Shaping a minibinder against ribose-5-phosphate isomerase

A tyrosine standing beside a proline on a helix was the landmark of this site on the target, ribose-5-phosphate isomerase from Bacilli. The binder was a helical miniprotein of 75 residues. All structures and outcomes here were model predictions, untested by experiment.

Target sequence: MKIGIGADHNAYEAKEELKRYVIDELGHEVKDYGTYSAEAVDYPGIAFNTATGVKNGEVERAILICGTGIGMAISANKIKGVRAAQVHDPYSAERAQMSNNAQVITFGAKIIGVDVMKLLAKEYLSNTFAGGNSERKVDQISAREEEEVEYAKNHSC

Starting binder: DADDNVPDAQLTLNDLYLAVLRLQQNPTERTYANFVRVFEVLKRFLGPGLARWTERKIREYEEYAASGGRSSFFR

Predicted structure:
């Protein structure tokens, strides 16, 4: 698969090590959306660019890392058609893909170390969406998102 | 080896996750024994989903060992 990766400065080193693991041990192709140094940078722009890459088919899935992962998930979820999930345990990492079809997961570098991130990335990237009853629930999320778009068009934003 | 010597009273959930990673990277009797020890100490603190995910790693190792190391789950 082609995988997007991104981090703010809190997780620059973790991102570089995780990128090597995803390429070398998991055998995926990686596109790096930044940051490219340890200098301070705001996370929302990185999340927007990475999630847009998922939306446009530039990458199939993505992993985003900041201090807690919360801001990355919130920001990525603003991109229409993209589902982002913060995960910090291997069961959640598995279910983010299998149950929720999350195209993006996020980690907090202040919460988990890079070796735990490797385990979670492996779980997430090794699983596929189950469909079935899970698809019916994901479709409700997509339908509400479409309703919000239609409302905005009809009420002169 | 330092992780093999962590006292049971000091174990955390991250130690469990690391024990699984180490087992997957190097599936030996030693890494398996450490994983089982850590899981037995911590399993009563896990919710049922995470506990079942973890138990699946036992079965994956047992299949790997029974196959003489041919299972792809730990390569």
């Amino acid at each position: 698969m082609k995988i997007g990766i991104g981090a703010d400065h809190n997780a620059y080193e973790a991102k570089e090590e995780l990128k090597r693991y995803v390429i070398d041990e998991l055998g995926h192709e990686v596109k790096d959306y930044g940051t490219y140094s340890a200098e301070a940078v705001d996370y929302p722009g990185i999340a927007f660019n990475t999630a847009t890459g998922v939306k446009n088919g530039e990458v199939e899935r993505a992993i985003l890392i900041c201090g807690t992962g919360i801001g990355m998930a919130i920001s990525a979820n603003k991109i229409k058609g993209v589902r982002a999930a913060q995960v910090h345990d291997p069961y959640s990492a598995e279910r983010a893909q299998m149950s929720n079809n999350a195209q993006v997961i996020t980690f907090g570098a202040k919460i988990i170390g890079v070796d735990v991130m490797k385990l979670l990335a492996k779980e997430y990237l090794s699983n596929t969406f189950a469909g079935g009853n899970s698809e019916r629930k994901v479709d409700q999320i997509s339908a509400r998102e479409e309703e919000e778009v239609e409302y905005a068009k009809n009420h002169s934003c | 080896d330092a992780d093999d010597n962590v006292p049971d009273a000091q174990l955390t959930l991250n130690d469990l996750y690391l024990a699984v990673l180490r087992l997957q990277q190097n599936p030996t009797e030693r890494t398996y024994a450490n994983f089982v020890r850590v899981f037995e100490v911590l399993k009563r603190f896990l919710g049922p989903g995470l506990a079942r995910w973890t138990e699946r790693k036992i079965r994956e190792y047992e299949e790997y060992a029974a196959s003489g190391g041919r299972s792809s789950f730990f390569r």

From binder helix 3, L50 and W53 lay against that landmark, target P90 and Y91, while binder R56 and K57 formed salt bridges with target E94 and E123, respectively. From binder helix 1, Y17, L18 and L21 covered a patch including target D115, V116 and L119. Each mutant was made from, and compared with, the best design so far, called the parent sequence.

1. Checked in silico, Q24Y+Q25L+R56K looked like a downgrade. In helix 1, Q24 had grazed target L119, K122 and E123, and Q25 had lacked a steady partner; in helix 3, R56 had paired with target E94. The mutant could not be placed reliably, and no single swap could be blamed.

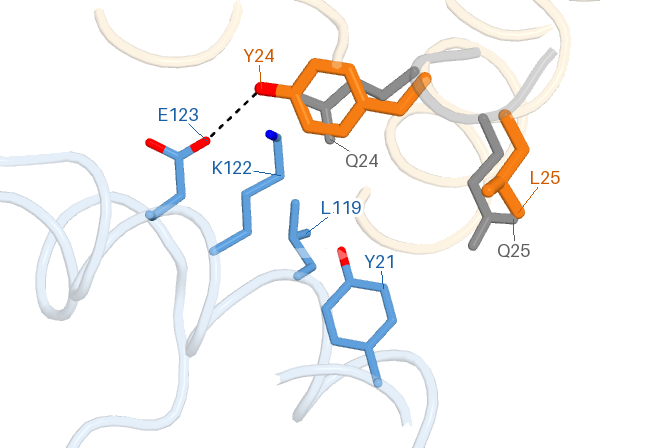
Q24Y+Q25L near target Y21, L119, K122 and E123, with old side chains gray, new ones orange and target residues blue. Throughout, dashed lines are the polar contacts of just the one model drawn; a bond that most other predictions lack is treated as absent in the text.

2. For L50F+W53N+K57H, the predicted call was reduced binding. These swaps replaced the helix 3 residues that covered target P90 and Y91 and bonded to target E123. No dependable pose emerged, perhaps because so much of that face changed at once.

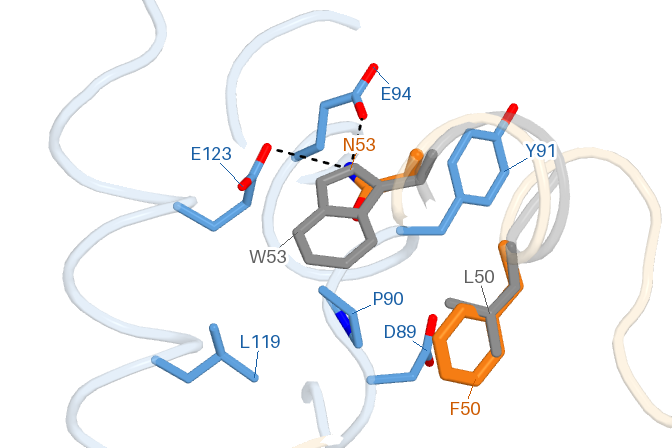
W53N+L50F near target D89, P90, Y91, E94, L119 and E123.

3. The modelled interaction between the target and the W53F mutant suffered. Tryptophan had spanned target P90, Y91 and L119 and hydrogen-bonded to target E123. Phenylalanine is smaller and lacks the ring NH, so reach or hydrogen bonding may have mattered, although its placement was uncertain.

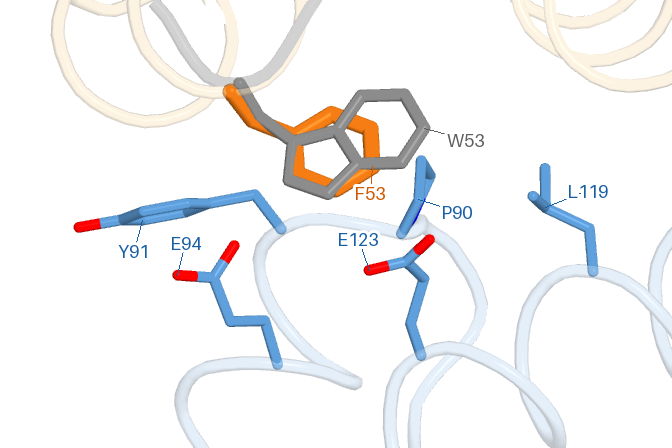
W53F near target P90, Y91, E94, L119 and E123.

4. Basically, G49I pushed predicted binding downward. This helix 3 glycine had just brushed target Y91. A branched side chain may have crowded the ring, but there was no trustworthy pose to confirm it.

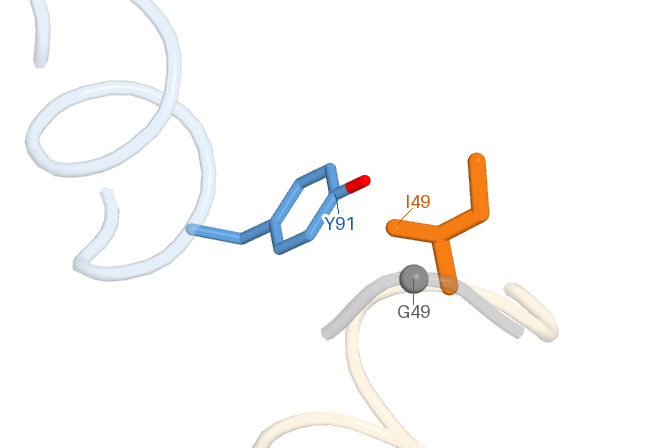
G49I beside target Y91.

5. The computed outcome of Y17I+L21K+L50W for target engagement was a loss. Binder Y17 had rested on target D89, P90 and V116, binder L21 on target D115 and L119, and binder L50 on target P90 and Y91. Disturbing this packing on both helices plausibly explained the unresolved pose.

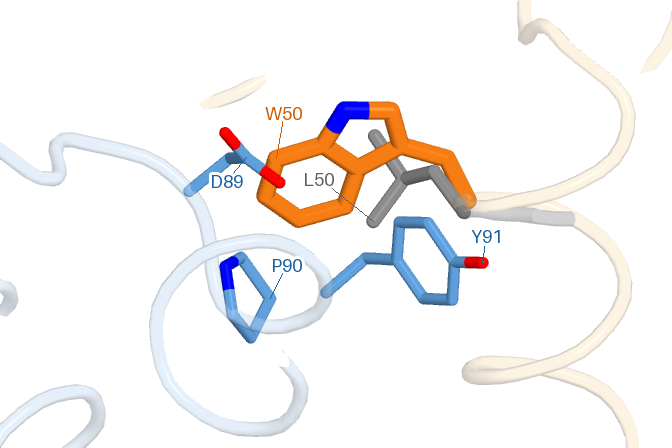
L50W near target D89, P90 and Y91, with the mutant laid onto the earlier design's pose.

6. In silico, N14L looked like a downgrade. The helix 1 asparagine had skimmed target I111, I112 and V116. Leucine might seem suited to such hydrophobic neighbours, yet the mutant found no reliable placement, and the old contacts did not explain why.

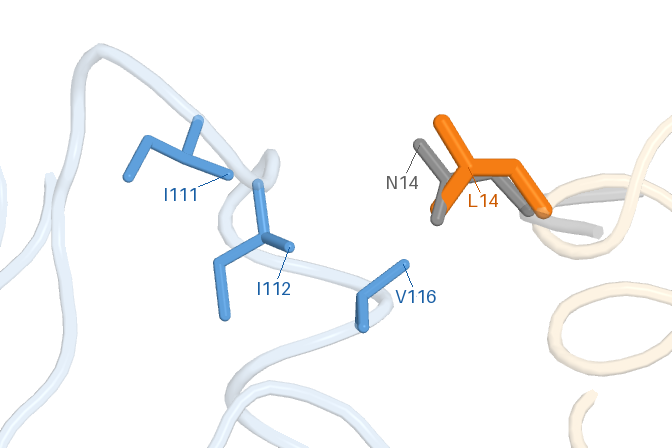
N14L near target I111, I112 and V116.

7. For L21F, the predicted call was greatly enhanced binding. In helix 1, phenylalanine kept leucine's contacts with target D115 and L119 and also reached target Y21 and K118. The broader ring probably filled space between the tyrosine and the lysine's hydrocarbon stem. This mutant became the parent sequence.

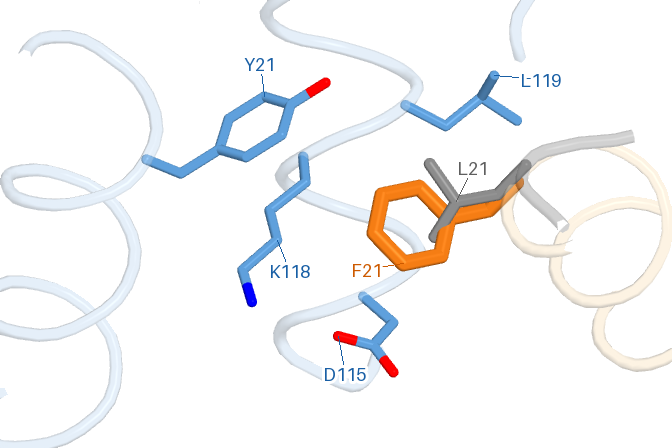
L21F among target Y21, D115, K118 and L119.

8. The predicted interaction between the target and the L50N mutant was essentially unaffected. Leucine had leaned on target P90 and Y91; asparagine lay against target D89 and Y91, hydrogen-bonding to the former and to the latter's backbone. Polar bonds apparently offset lost hydrophobic packing, and the swap was not kept.

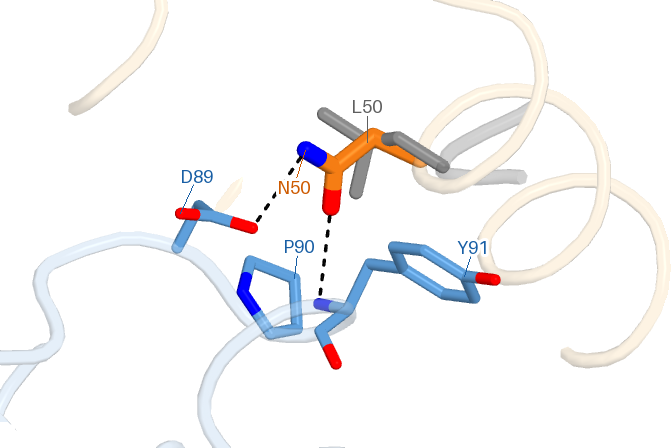
L50N near target D89, P90 and Y91.

9. F21G+F73Y+F74M pushed modelled binding downward. Glycine retained only a faint touch on target L119, and binder W53 lost its packing there, although binder N14 gained target V116. In the binder's tail, position 73 stayed unengaged and position 74 lost a backbone hydrogen bond to target K122. Removing the F21 ring was a likely cause, though not an isolated one.

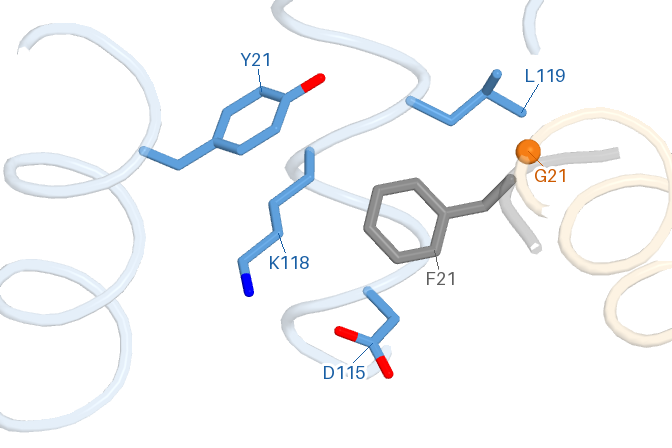
F21G among target Y21, D115, K118 and L119.

10. The predicted outcome of R30E+L50N+A65R was an improvement. Binder N50 again bonded to target D89 and the Y91 backbone, while positions 30 (helix 2) and 65 (helix 3) had no lasting target contact before or after. Since L50N alone had been neutral, the other swaps presumably contributed, in a way the contacts did not explain. All three were carried forward.

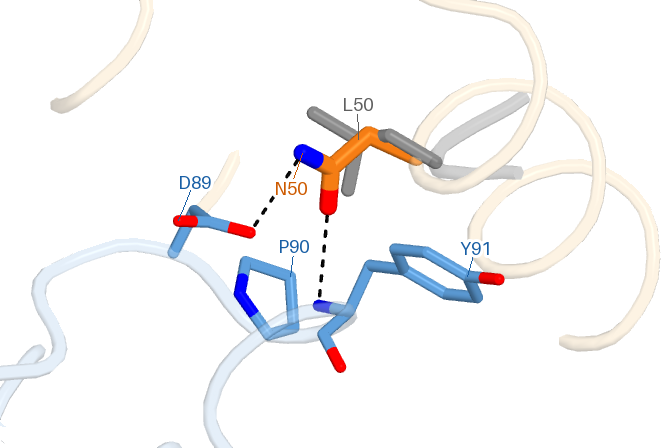
L50N beside target D89, P90 and Y91.

11. Checked in silico, N5D looked like a wash. Neither side chain at this binder loop position engaged the target, so the new charge probably had little to act on. The parent sequence stood.

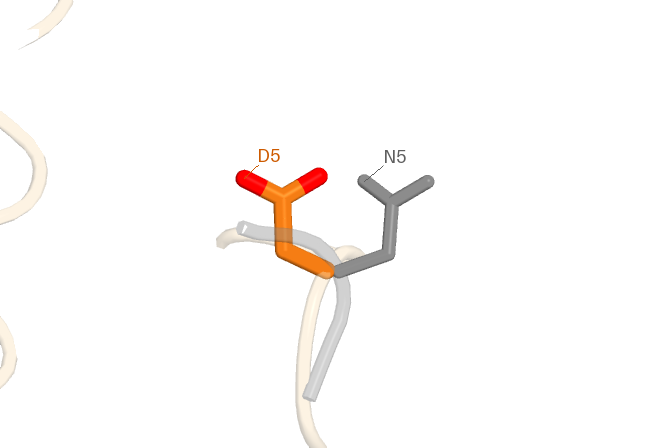
N5D, with no target residue close enough to draw.

12. For V20F+N50W+R56N, the predicted call was sharply reduced binding, with no credible pose. In helix 1, V20 had only grazed target L119. The helix 3 swaps removed the residues bonded to target D89, Y91 and E94, and the large new rings may have added crowding.

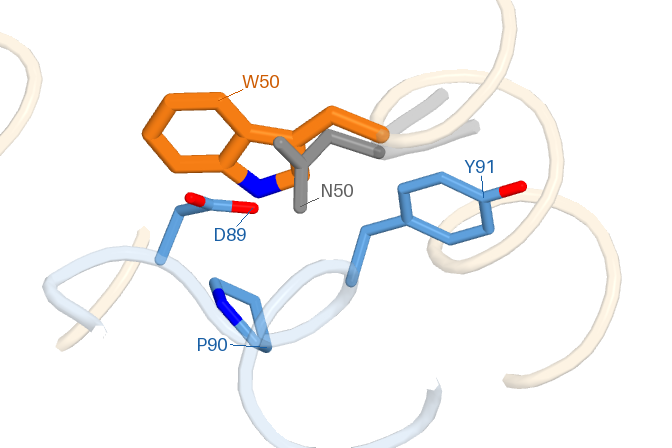
N50W near target D89, P90 and Y91.

13. The computed interaction between the target and the R56Q mutant was about unchanged. Glutamine gave up the salt bridge to target E94 and found no replacement. That bridge apparently added little, as is common where water competes for charges. The parent sequence kept R56.

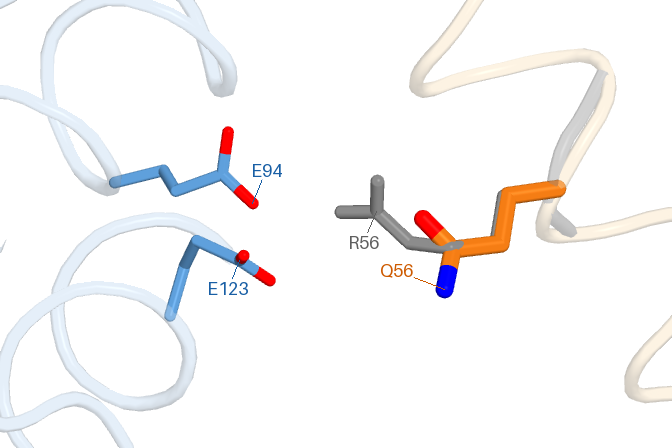
R56Q near target E94 and E123.

14. Basically, Y17L+G49I+K57R pushed predicted binding far downward. Binder Y17 had covered target D89, P90 and V116, binder G49 had sat near target Y91, and binder K57 had paired with target E123. The new pose was unresolved. G49I had already hurt alone, making it a suspect without clearing the others.

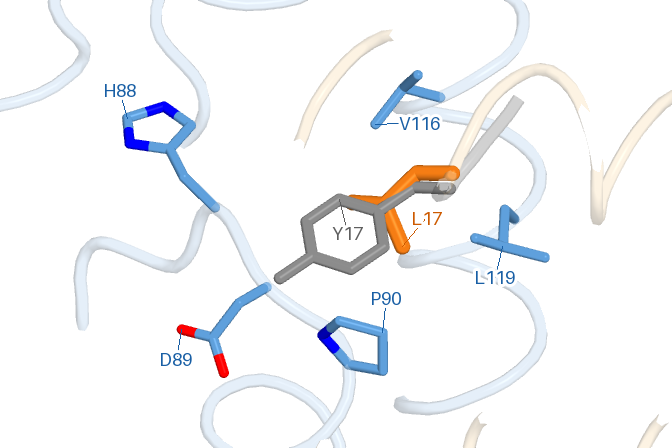
Y17L near target H88, D89, P90, V116 and L119.

15. The modelled outcome of N14D+Y17L+F21Y for engagement was a loss. Binder D14 lost asparagine's hydrogen bond to the target I111 backbone, plausibly because a carboxylate cannot donate one. Binder L17 no longer reached target D89, and the new tyrosine at binder position 21 missed target Y21. Added packing of binder V20 on target L119 and binder N50 on target P90 apparently did not compensate.

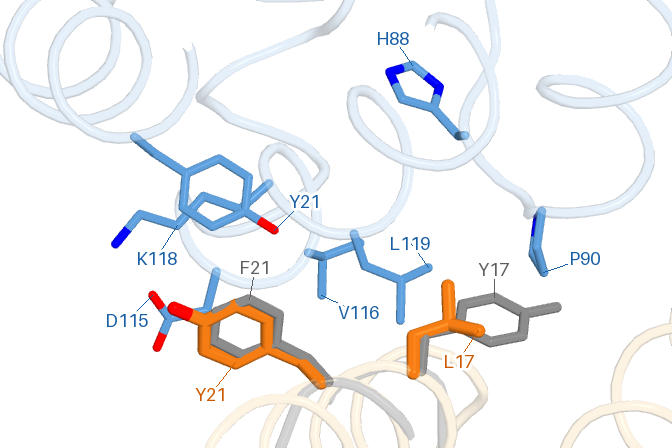
F21Y+Y17L near target Y21, P90, D115, V116, K118 and L119.

16. Checked in silico, V6A+Q25E+V38I looked like an upgrade. In helix 1, glutamine had merely brushed target Y21, whereas glutamate hydrogen-bonded to it, despite the like charge of the target's own E25 nearby. Binder V20 also settled onto target L119. Positions 6 (loop) and 38 (helix 2) remained off the interface, so Q25E was the likeliest contributor, though untested alone. This mutant became the parent sequence.

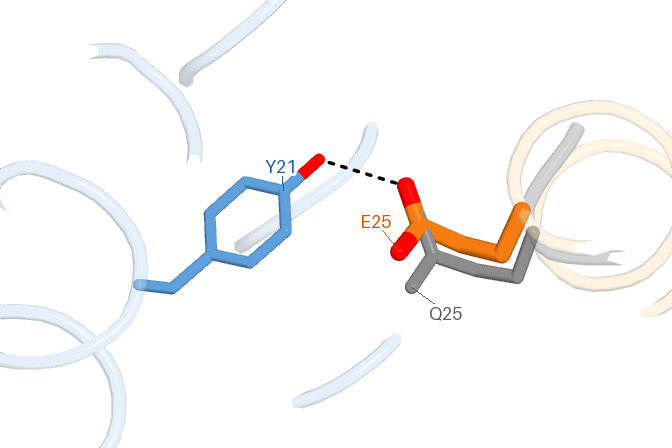
Q25E beside target Y21.

17. For N14D+F21V+R52M, the predicted call was greatly reduced binding. Valine held only target L119, and binder D14 traded the bond to the target I111 backbone for packing on target V116. Position 52 in helix 3 still just skimmed target Y91. Binder L18 gained target V116 as binder Y17 lost it, and binder V20 and E25 lost their holds on target L119 and Y21, suggesting that helix 1 had shifted.

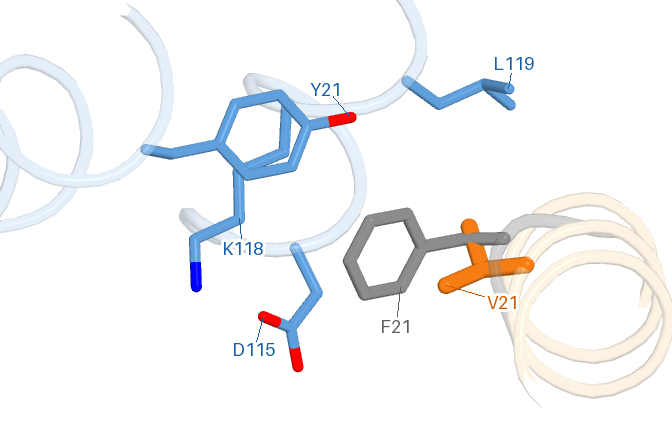
F21V among target Y21, D115, K118 and L119.

The best design was mutant 16, which carried V6A+L21F+Q25E+R30E+V38I+L50N+A65R. It had a confidently modelled interface and was predicted to bind far better than the start.

Final binder: DADDNAPDAQLTLNDLYLAVFRLQENPTEETYANFVRIFEVLKRFLGPGNARWTERKIREYEEYRASGGRSSFFR

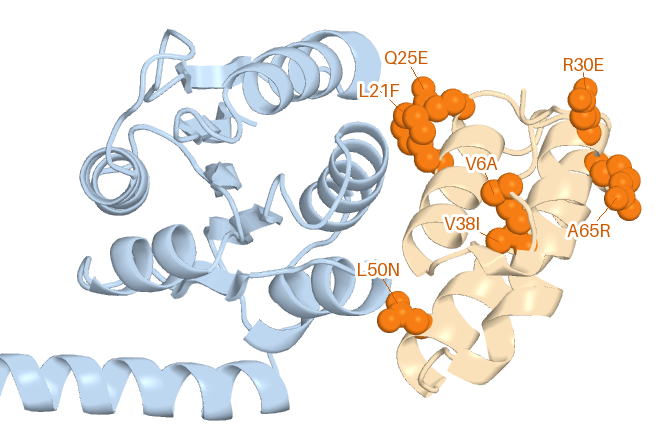
The final complex, with the target pale blue, the binder pale orange and side chains that differ from the start as orange spheres.

The predictions favored a binder with large rings on both contacting helices. The clearest cases were phenylalanine at 21, against target Y21, D115, K118 and L119, and tryptophan at 53, spanning target P90 and L119 and bonding to target E123. Binder Y17, L18 and V20 completed the packing. Around it, the favored design used hydrogen-bonding side chains: asparagine at 14 for the target I111 backbone, glutamate at 25 for target Y21, and asparagine at 50 for target D89 and Y91, although leucine had served about equally there. Binder R56 finally paired with target E94 and E123, but glutamine had been tolerated in an earlier parent sequence.

The predictions argued against phenylalanine at 53, isoleucine in place of G49 and leucine at 14. Less directly, since the evidence came from combined swaps, they also disfavored replacing Y17, aspartate at 14, bulky rings at 50, and small, charged or hydroxyl-bearing residues at 21.